Interviewer: The target is a TIR domain-containing protein from Rotaria.

Target sequence: MLQQQQQKHVMLSYEWQVQKLVLSIYDYLVEKQVPVWMDIKAGIPSDNLYEGIAEAVENSSCFVCFMTPDYQESDFCKQELQYAKQCNIPIIPLKLEENWSPTSWLGNEL

Starting binder: ESEEERRRRIEEMAERIYERGVEKARREGLSAEEIRSLIASVYRRVVEENGLSVEEQLELLLVLIEIMANN

The predicted pose of the binder on its target:
């Protein structure tokens, strides 16, 4: 029997325009009893937003990034992903648009 | 291809990705963190090499995460 002393979560990183899709994935993972983190579910106070997100990244077993052009243009998403890379968190890229490919900082991550 | 055939194909992909990671971990003594990173990179390659649609990428990811959560 595998027992983790500290349950790390799957972190869902996304730009708000695809939030409905990400929420449906969150609900699925909760139903399957997979530890999962999503910012709107975490209850982070607005005055501690950056600290709460950094803590979520540090406690991640993997970091799922929902890649869209809007994700690539978001400074918040960029900071989250770059911190996840600094923490050596496994990154799972999910390309949500078939006729688009990440470039710039997001393409370099891949 | 029917929806059932597509779902089985995706499930087989997920199982292969996971098995590839476990085999390499056993062979090289990888940590749990290294195994997860390897599985993530194999997932990315499978998506690119097979030109998976958005729906296929999502299905593959969900099945793979479930497998990883169950060991």
């Amino acid at each position: 029997m595998l027992q983790q002393q500290q349950q790390k979560h799957v972190m869902l990183s996304y730009e708000w325009q695809v939030q409905k899709l990400v929420l449906s994935i969150y609900d699925y993972l909760v139903e399957k009893q997979v530890p999962v983190w999503m910012d709107i579910k975490a209850g982070i106070p607005s005055d501690n937003l950056y600290e709460g997100i950094a803590e979520a990244v540090e406690n991640s077993s993997c970091f799922v990034c929902f890649m869209t052009p809007d994700y690539q243009e978001s400074d918040f998403c960029k900071q989250e992903l770059q911190y996840a890379k600094q923490c050596n968190i496994p990154i799972i890229p999910l390309k949500l648009e078939e006729n688009w490919s990440p470039t710039s900082w997001l393409g370099n991550e891949l | 291809e029917s929806e059932e055939e597509r779902r089985r194909r995706i499930e087989e992909m997920a199982e292969r990705i996971y098995e590839r990671g476990v085999e390499k971990a056993r062979r090289e003594g990888l940590s749990a963190e290294e195994i997860r990173s390897l599985i993530a990179s194999v997932y990315r390659r499978v998506v690119e090499e097979n030109g998976l649609s958005v729906e296929e990428q999502l299905e593959l990811l969900l099945v793979l995460i479930e497998i990883m959560a169950n060991n």

Designer: All structures and binding changes here are computational predictions, not observations.

Interviewer: What happens when binder alanine 40 goes to leucine?

Designer: It comes out behind in the prediction. Ala40, in helix 2, only grazes target Ile91 and Ile92. With leucine the binder cannot be placed reliably, so contacts offer no explanation.

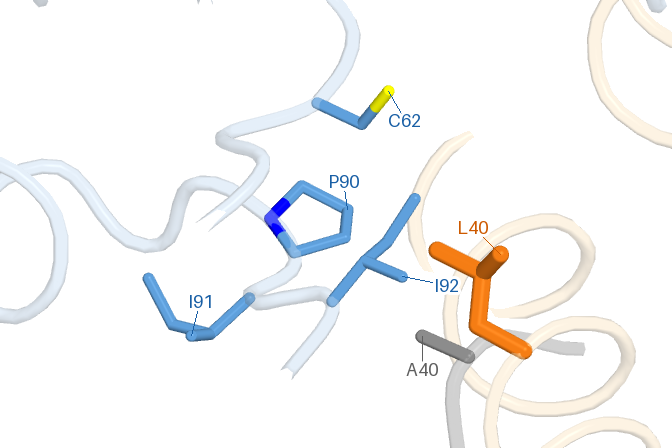
Alanine 40 to leucine near target Pro90 and Ile92, with the old side chain gray, the new orange and target residues blue. Throughout, dashed lines are the polar contacts of just the one model drawn; the description keeps to bonds found in a majority of the models.

Interviewer: And serine 53 to lysine?

Designer: It is predicted to be neutral. Either residue in this loop merely brushes target Glu98, forming no salt bridge. The starting design remains the template.

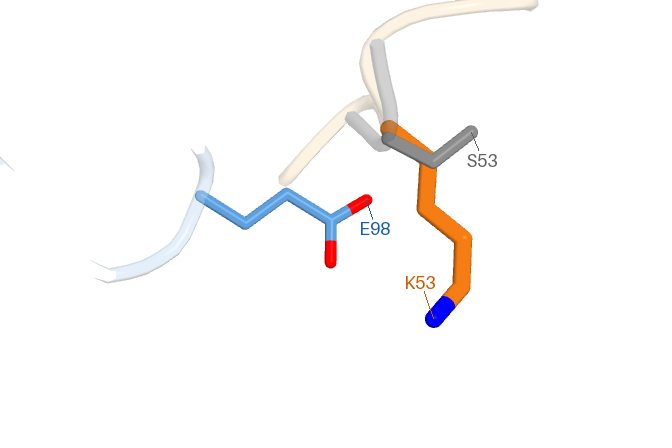
Serine 53 to lysine beside target Glu98.

Interviewer: What about alanine 40 to phenylalanine with glutamine 57 to glutamate?

Designer: Computed binding holds level. Phe40 rests against target Cys62 and Ile92, so bulk alone probably doesn't explain leucine's result. Glu57 trades a hydrogen bond to the target's Lys95 backbone for contact with its Leu94. Binder Tyr43 also leaves target Ile92, so gains and losses may cancel.

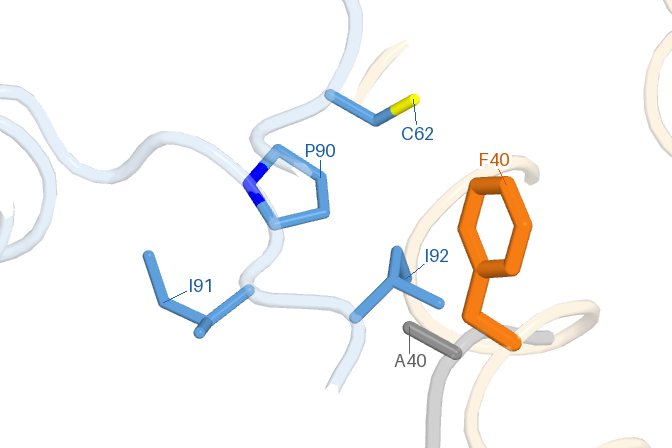
Alanine 40 to phenylalanine near target Cys62 and Ile92.

Interviewer: Glutamate 33 to leucine, together with tyrosine 43 to aspartate?

Designer: The pair is predicted to weaken binding, and its placement is uncertain. In the template, Glu33 skims target Asn88 and Pro90, while Tyr43 covers target Ile92. A charge could suit that nonpolar spot poorly, but either mutation might be responsible.

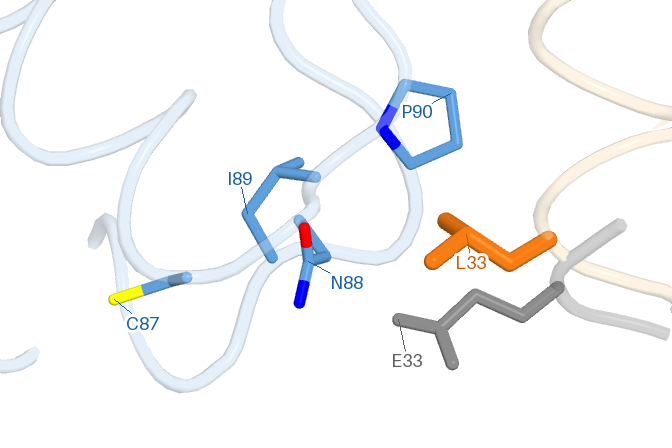
Glutamate 33 to leucine near target Asn88 and Pro90.

Interviewer: How does leucine 62 to phenylalanine fare?

Designer: Computed binding goes down. Leu62, in helix 3, leans on target Tyr28. A rigid ring may fit less well, though no dependable structure emerges to show that.

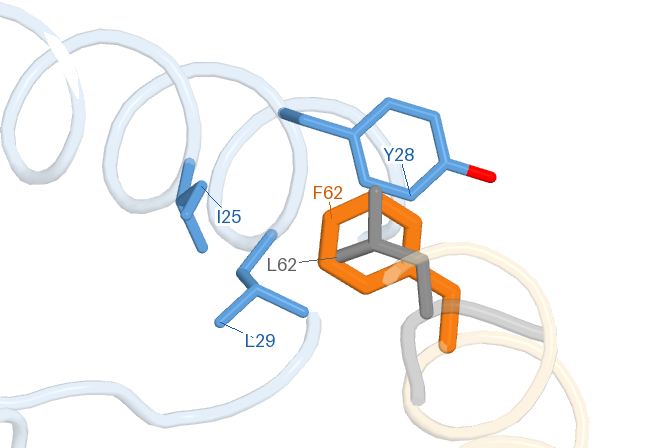
Leucine 62 to phenylalanine near target Ile25, Tyr28 and Leu29.

Interviewer: Take arginine 36 to methionine, serine 37 to arginine and glutamate 48 to lysine together.

Designer: This candidate comes out ahead in the prediction and becomes the template. Met36 keeps contact with target Pro90 and shifts from the target's Ser61 to its Cys62. Where Ser37 touched target Pro90, the longer Arg37 hydrogen-bonds to the target's Asn88 backbone. Position 48 has no lasting contact either way. Binder Arg44 also gains a bond to the target's Glu109 backbone. No single mutation can take the credit.

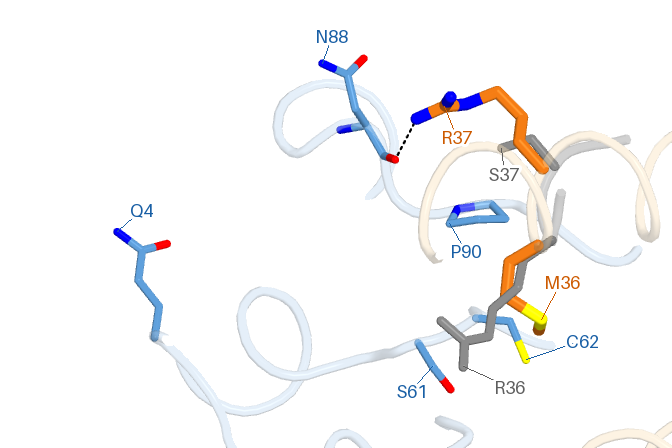
Arginine 36 to methionine and serine 37 to arginine near target Cys62, Asn88 and Pro90.

Interviewer: On that template, valine 54 to tyrosine?

Designer: It is predicted to be deleterious. Val54 nestles against target Leu96, Glu97 and Glu98, its backbone hydrogen-bonding to Glu98. Tyrosine keeps target Leu96 and reaches Leu21 but loses both glutamates, suggesting that a ring sits badly against this loop.

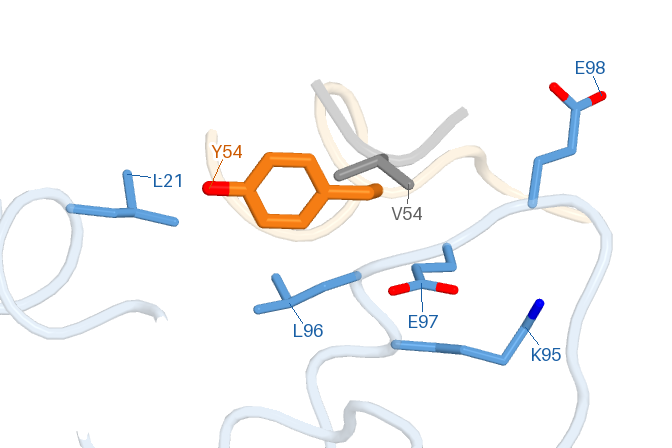
Valine 54 to tyrosine near target Leu21, Leu96 and Glu98.

Interviewer: What if methionine 36 returns to arginine?

Designer: Computed binding is essentially unchanged, and Met36 stays. Arginine exchanges contacts with target Cys62 and Pro90 for a hydrogen bond to the target's Ser61 backbone. The earlier gain therefore probably owes more to the other mutations.

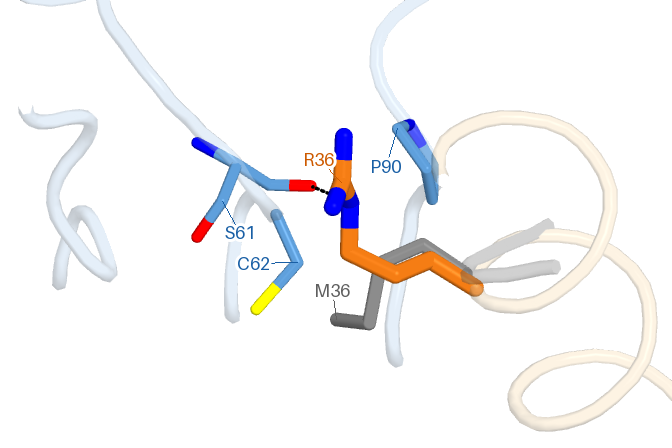
Methionine 36 to arginine near target Ser61, Cys62 and Pro90.

Interviewer: And tyrosine 43 to phenylalanine?

Designer: This is predicted to strengthen binding greatly, giving a new template. Without its hydroxyl, the ring touches target Leu94 as well as Ile92. That nonpolar strand presumably prefers a group with no hydrogen-bonding needs. Binder Gln57 also recovers its bond to the target's Lys95 backbone, lost when the triple mutation came in.

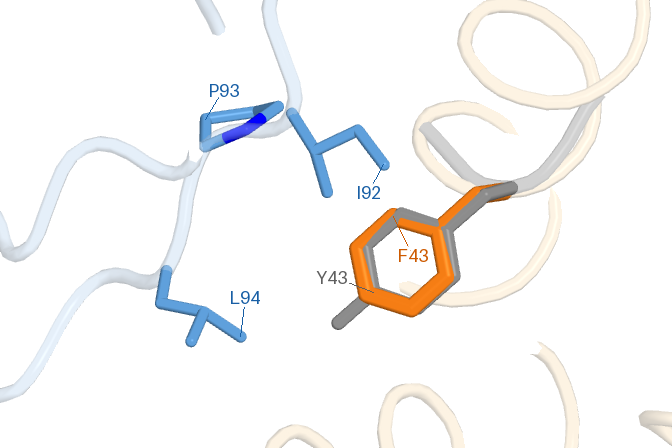
Tyrosine 43 to phenylalanine near target Ile92 and Leu94.

Interviewer: What does leucine 61 to tyrosine do?

Designer: Computed binding falls steeply. Both residues contact target Val64, Ile92 and Leu94, but with tyrosine, binder Leu58 loses target Leu21 and binder Leu62 loses target Leu29. The larger, more polar side chain may unsettle helix 3.

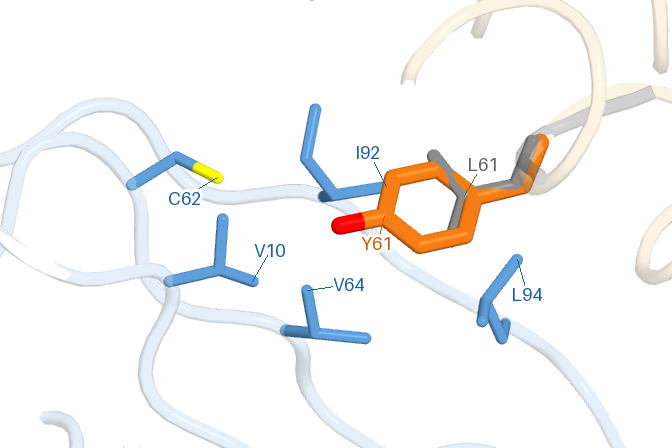
Leucine 61 to tyrosine near target Val64, Ile92 and Leu94.

Interviewer: Phenylalanine 43 to histidine, plus glutamine 57 to arginine?

Designer: The candidate comes out far behind in the prediction. The polar His43 loses target Leu94 and hardly reaches Ile92. Arg57 keeps the backbone bond and forms a salt bridge with target Glu98, but brings positive charge close to target Lys95. Both could contribute.

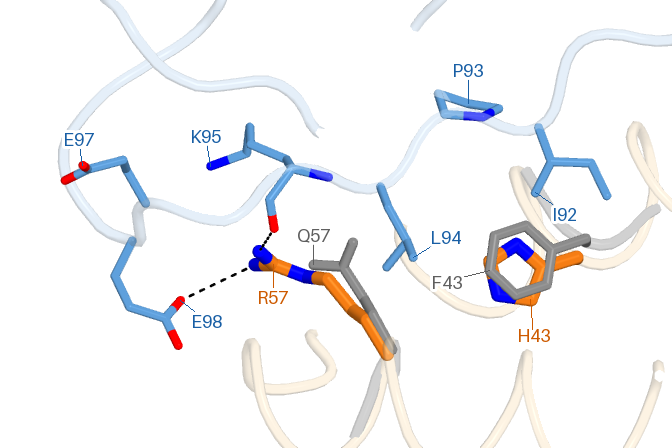
Phenylalanine 43 to histidine and glutamine 57 to arginine near target Ile92, Lys95 and Glu98.

Interviewer: And glutamine 57 to lysine, alone?

Designer: It is predicted to weaken binding. The bond to the target's Lys95 backbone survives, but binder Val54 parts from target Glu98. Positive charge may be unwelcome here, consistent with the arginine candidate.

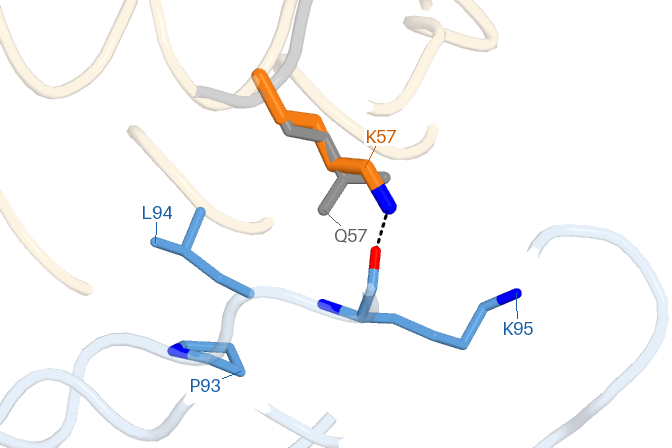
Glutamine 57 to lysine near target Leu94 and Lys95.

Interviewer: How about glutamate 33 to glutamine?

Designer: Computed binding goes up, and the template adopts it. Glu33 only skirts the target loop, whereas Gln33 hydrogen-bonds to its Asn88 backbone and lies against its Pro90. An amide can donate a hydrogen bond, which a charged carboxylate cannot, and that likely explains the gain.

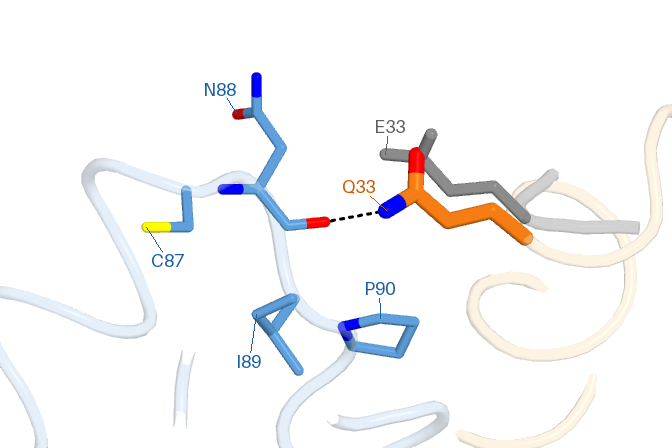
Glutamate 33 to glutamine near target Asn88 and Pro90.

Interviewer: Serine 53 to threonine with valine 54 to aspartate?

Designer: Together they are predicted to be strongly deleterious. Thr53 stays marginal, like serine. Asp54 keeps valine's contacts and adds a salt bridge to target Lys95 and bonds to the loop's backbone, yet sits near the like-charged target Glu98. Binder Arg37, Arg44 and Leu62 each lose contact elsewhere. Repulsion and the cost of stripping water from aspartate may outweigh the new bonds.

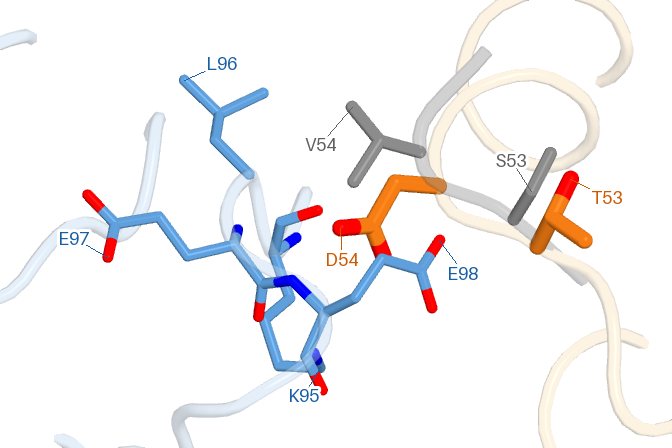
Serine 53 to threonine and valine 54 to aspartate near target Lys95 and Glu98.

Interviewer: And serine 41 to arginine?

Designer: The prediction is a draw, so Ser41 stays. Neither side chain engages the target consistently.

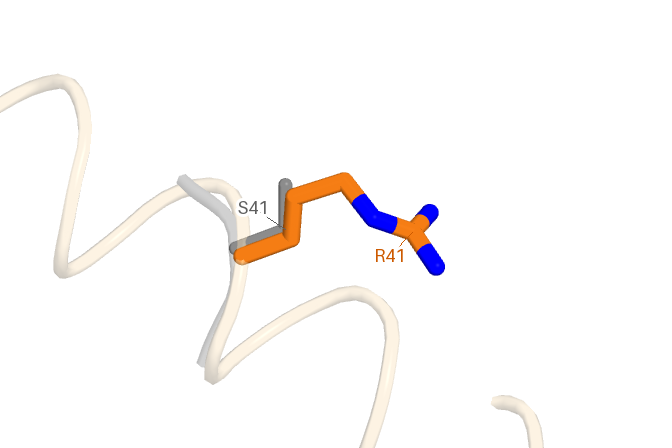
Serine 41 to arginine, with no target residue near enough to draw.

Interviewer: What about glutamine 57 to methionine with leucine 58 to isoleucine?

Designer: The pair is predicted to be beneficial and joins the template. Met57 gives up the backbone hydrogen bond to lie along target Leu94 and Lys95. Ile58 keeps target Leu21 and trades the target's Leu94 for its Ile25. Better nonpolar coverage may outweigh binder Val54 losing target Glu98, though the mutations' shares are unknown.

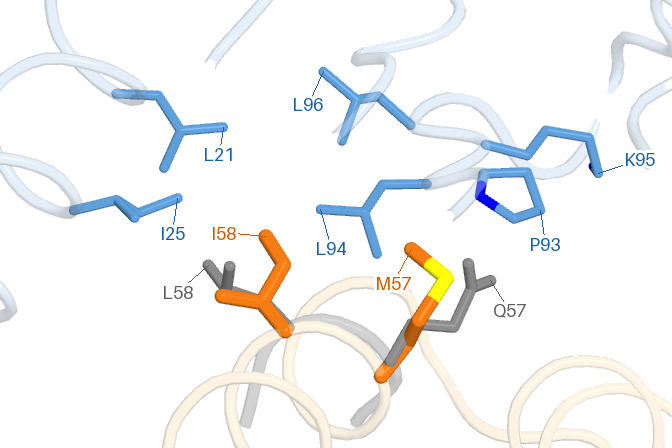
Glutamine 57 to methionine and leucine 58 to isoleucine near target Leu21, Ile25, Leu94 and Lys95.

Interviewer: Glutamine 33 to leucine?

Designer: Computed binding drops sharply. Leucine touches target Asn88 and Pro90 but cannot make glutamine's hydrogen bond, which suggests that the bond matters more than contact alone.

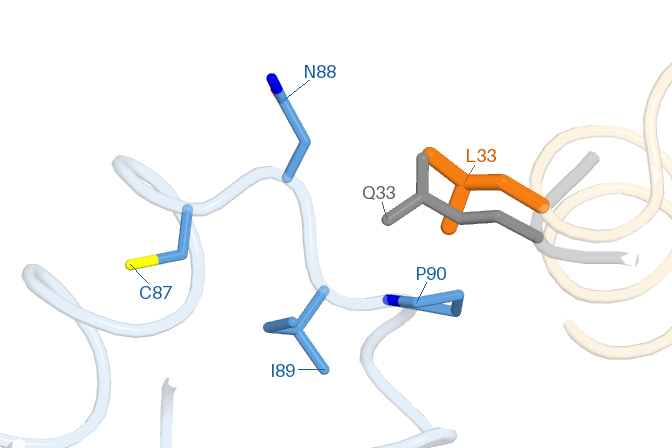
Glutamine 33 to leucine near target Asn88 and Pro90.

Interviewer: And phenylalanine 43 to isoleucine with leucine 62 to isoleucine?

Designer: They are predicted to weaken binding severely. Ile43 retains target Ile92 but loses Leu94. Ile62 retains target Tyr28 but swaps Leu29 for Ile25. Binder Val47 gains contacts with target Lys95 and Leu110, evidently without compensating. Shape seems to matter alongside hydrophobicity, though the two effects cannot be separated.

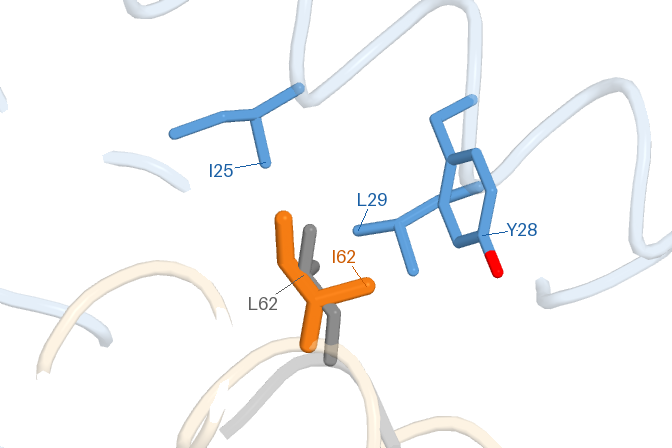
Leucine 62 to isoleucine near target Ile25, Tyr28 and Leu29.

Interviewer: Which design is best overall?

Designer: The template carrying Gln33, Met36, Arg37, Phe43, Lys48, Met57 and Ile58. It comes out far ahead of the start in the prediction, with a confidently modelled interface.

Final binder: ESEEERRRRIEEMAERIYERGVEKARREGLSAQEIMRLIASVFRRVVKENGLSVEEMIELLLVLIEIMANN

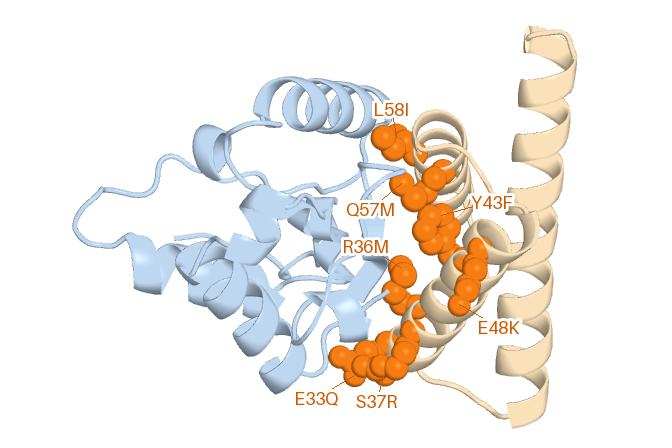
The final complex, target pale blue and binder pale orange, with side chains that differ from the start as orange spheres.

Interviewer: What does this target want from a binder?

Designer: The predictions favor a nonpolar center, with binder Phe43, Met57 and Leu61 covering the target strand around Ile92 and Leu94. Binder Ile58 and Leu62 meet the target helix from Leu21 to Leu29, and compact Val54 suits target Leu96.

Around that center, they favor hydrogen-bond donors: binder Gln33 and Arg37 for the target's Asn88 backbone, and Arg44 for its Ile91 and Glu109 backbones. Binder Glu66 pairs with target Tyr28 and Lys32, though neither it nor Arg44 is varied here. Binder positions 36, 41 and 53 look tolerant.

The predictions argue against leucine at binder position 33, polar groups at 43, positive charge at 57, the aromatic rings tried at 54, 61 and 62, and probably aspartate at 54, even when it brings a salt bridge.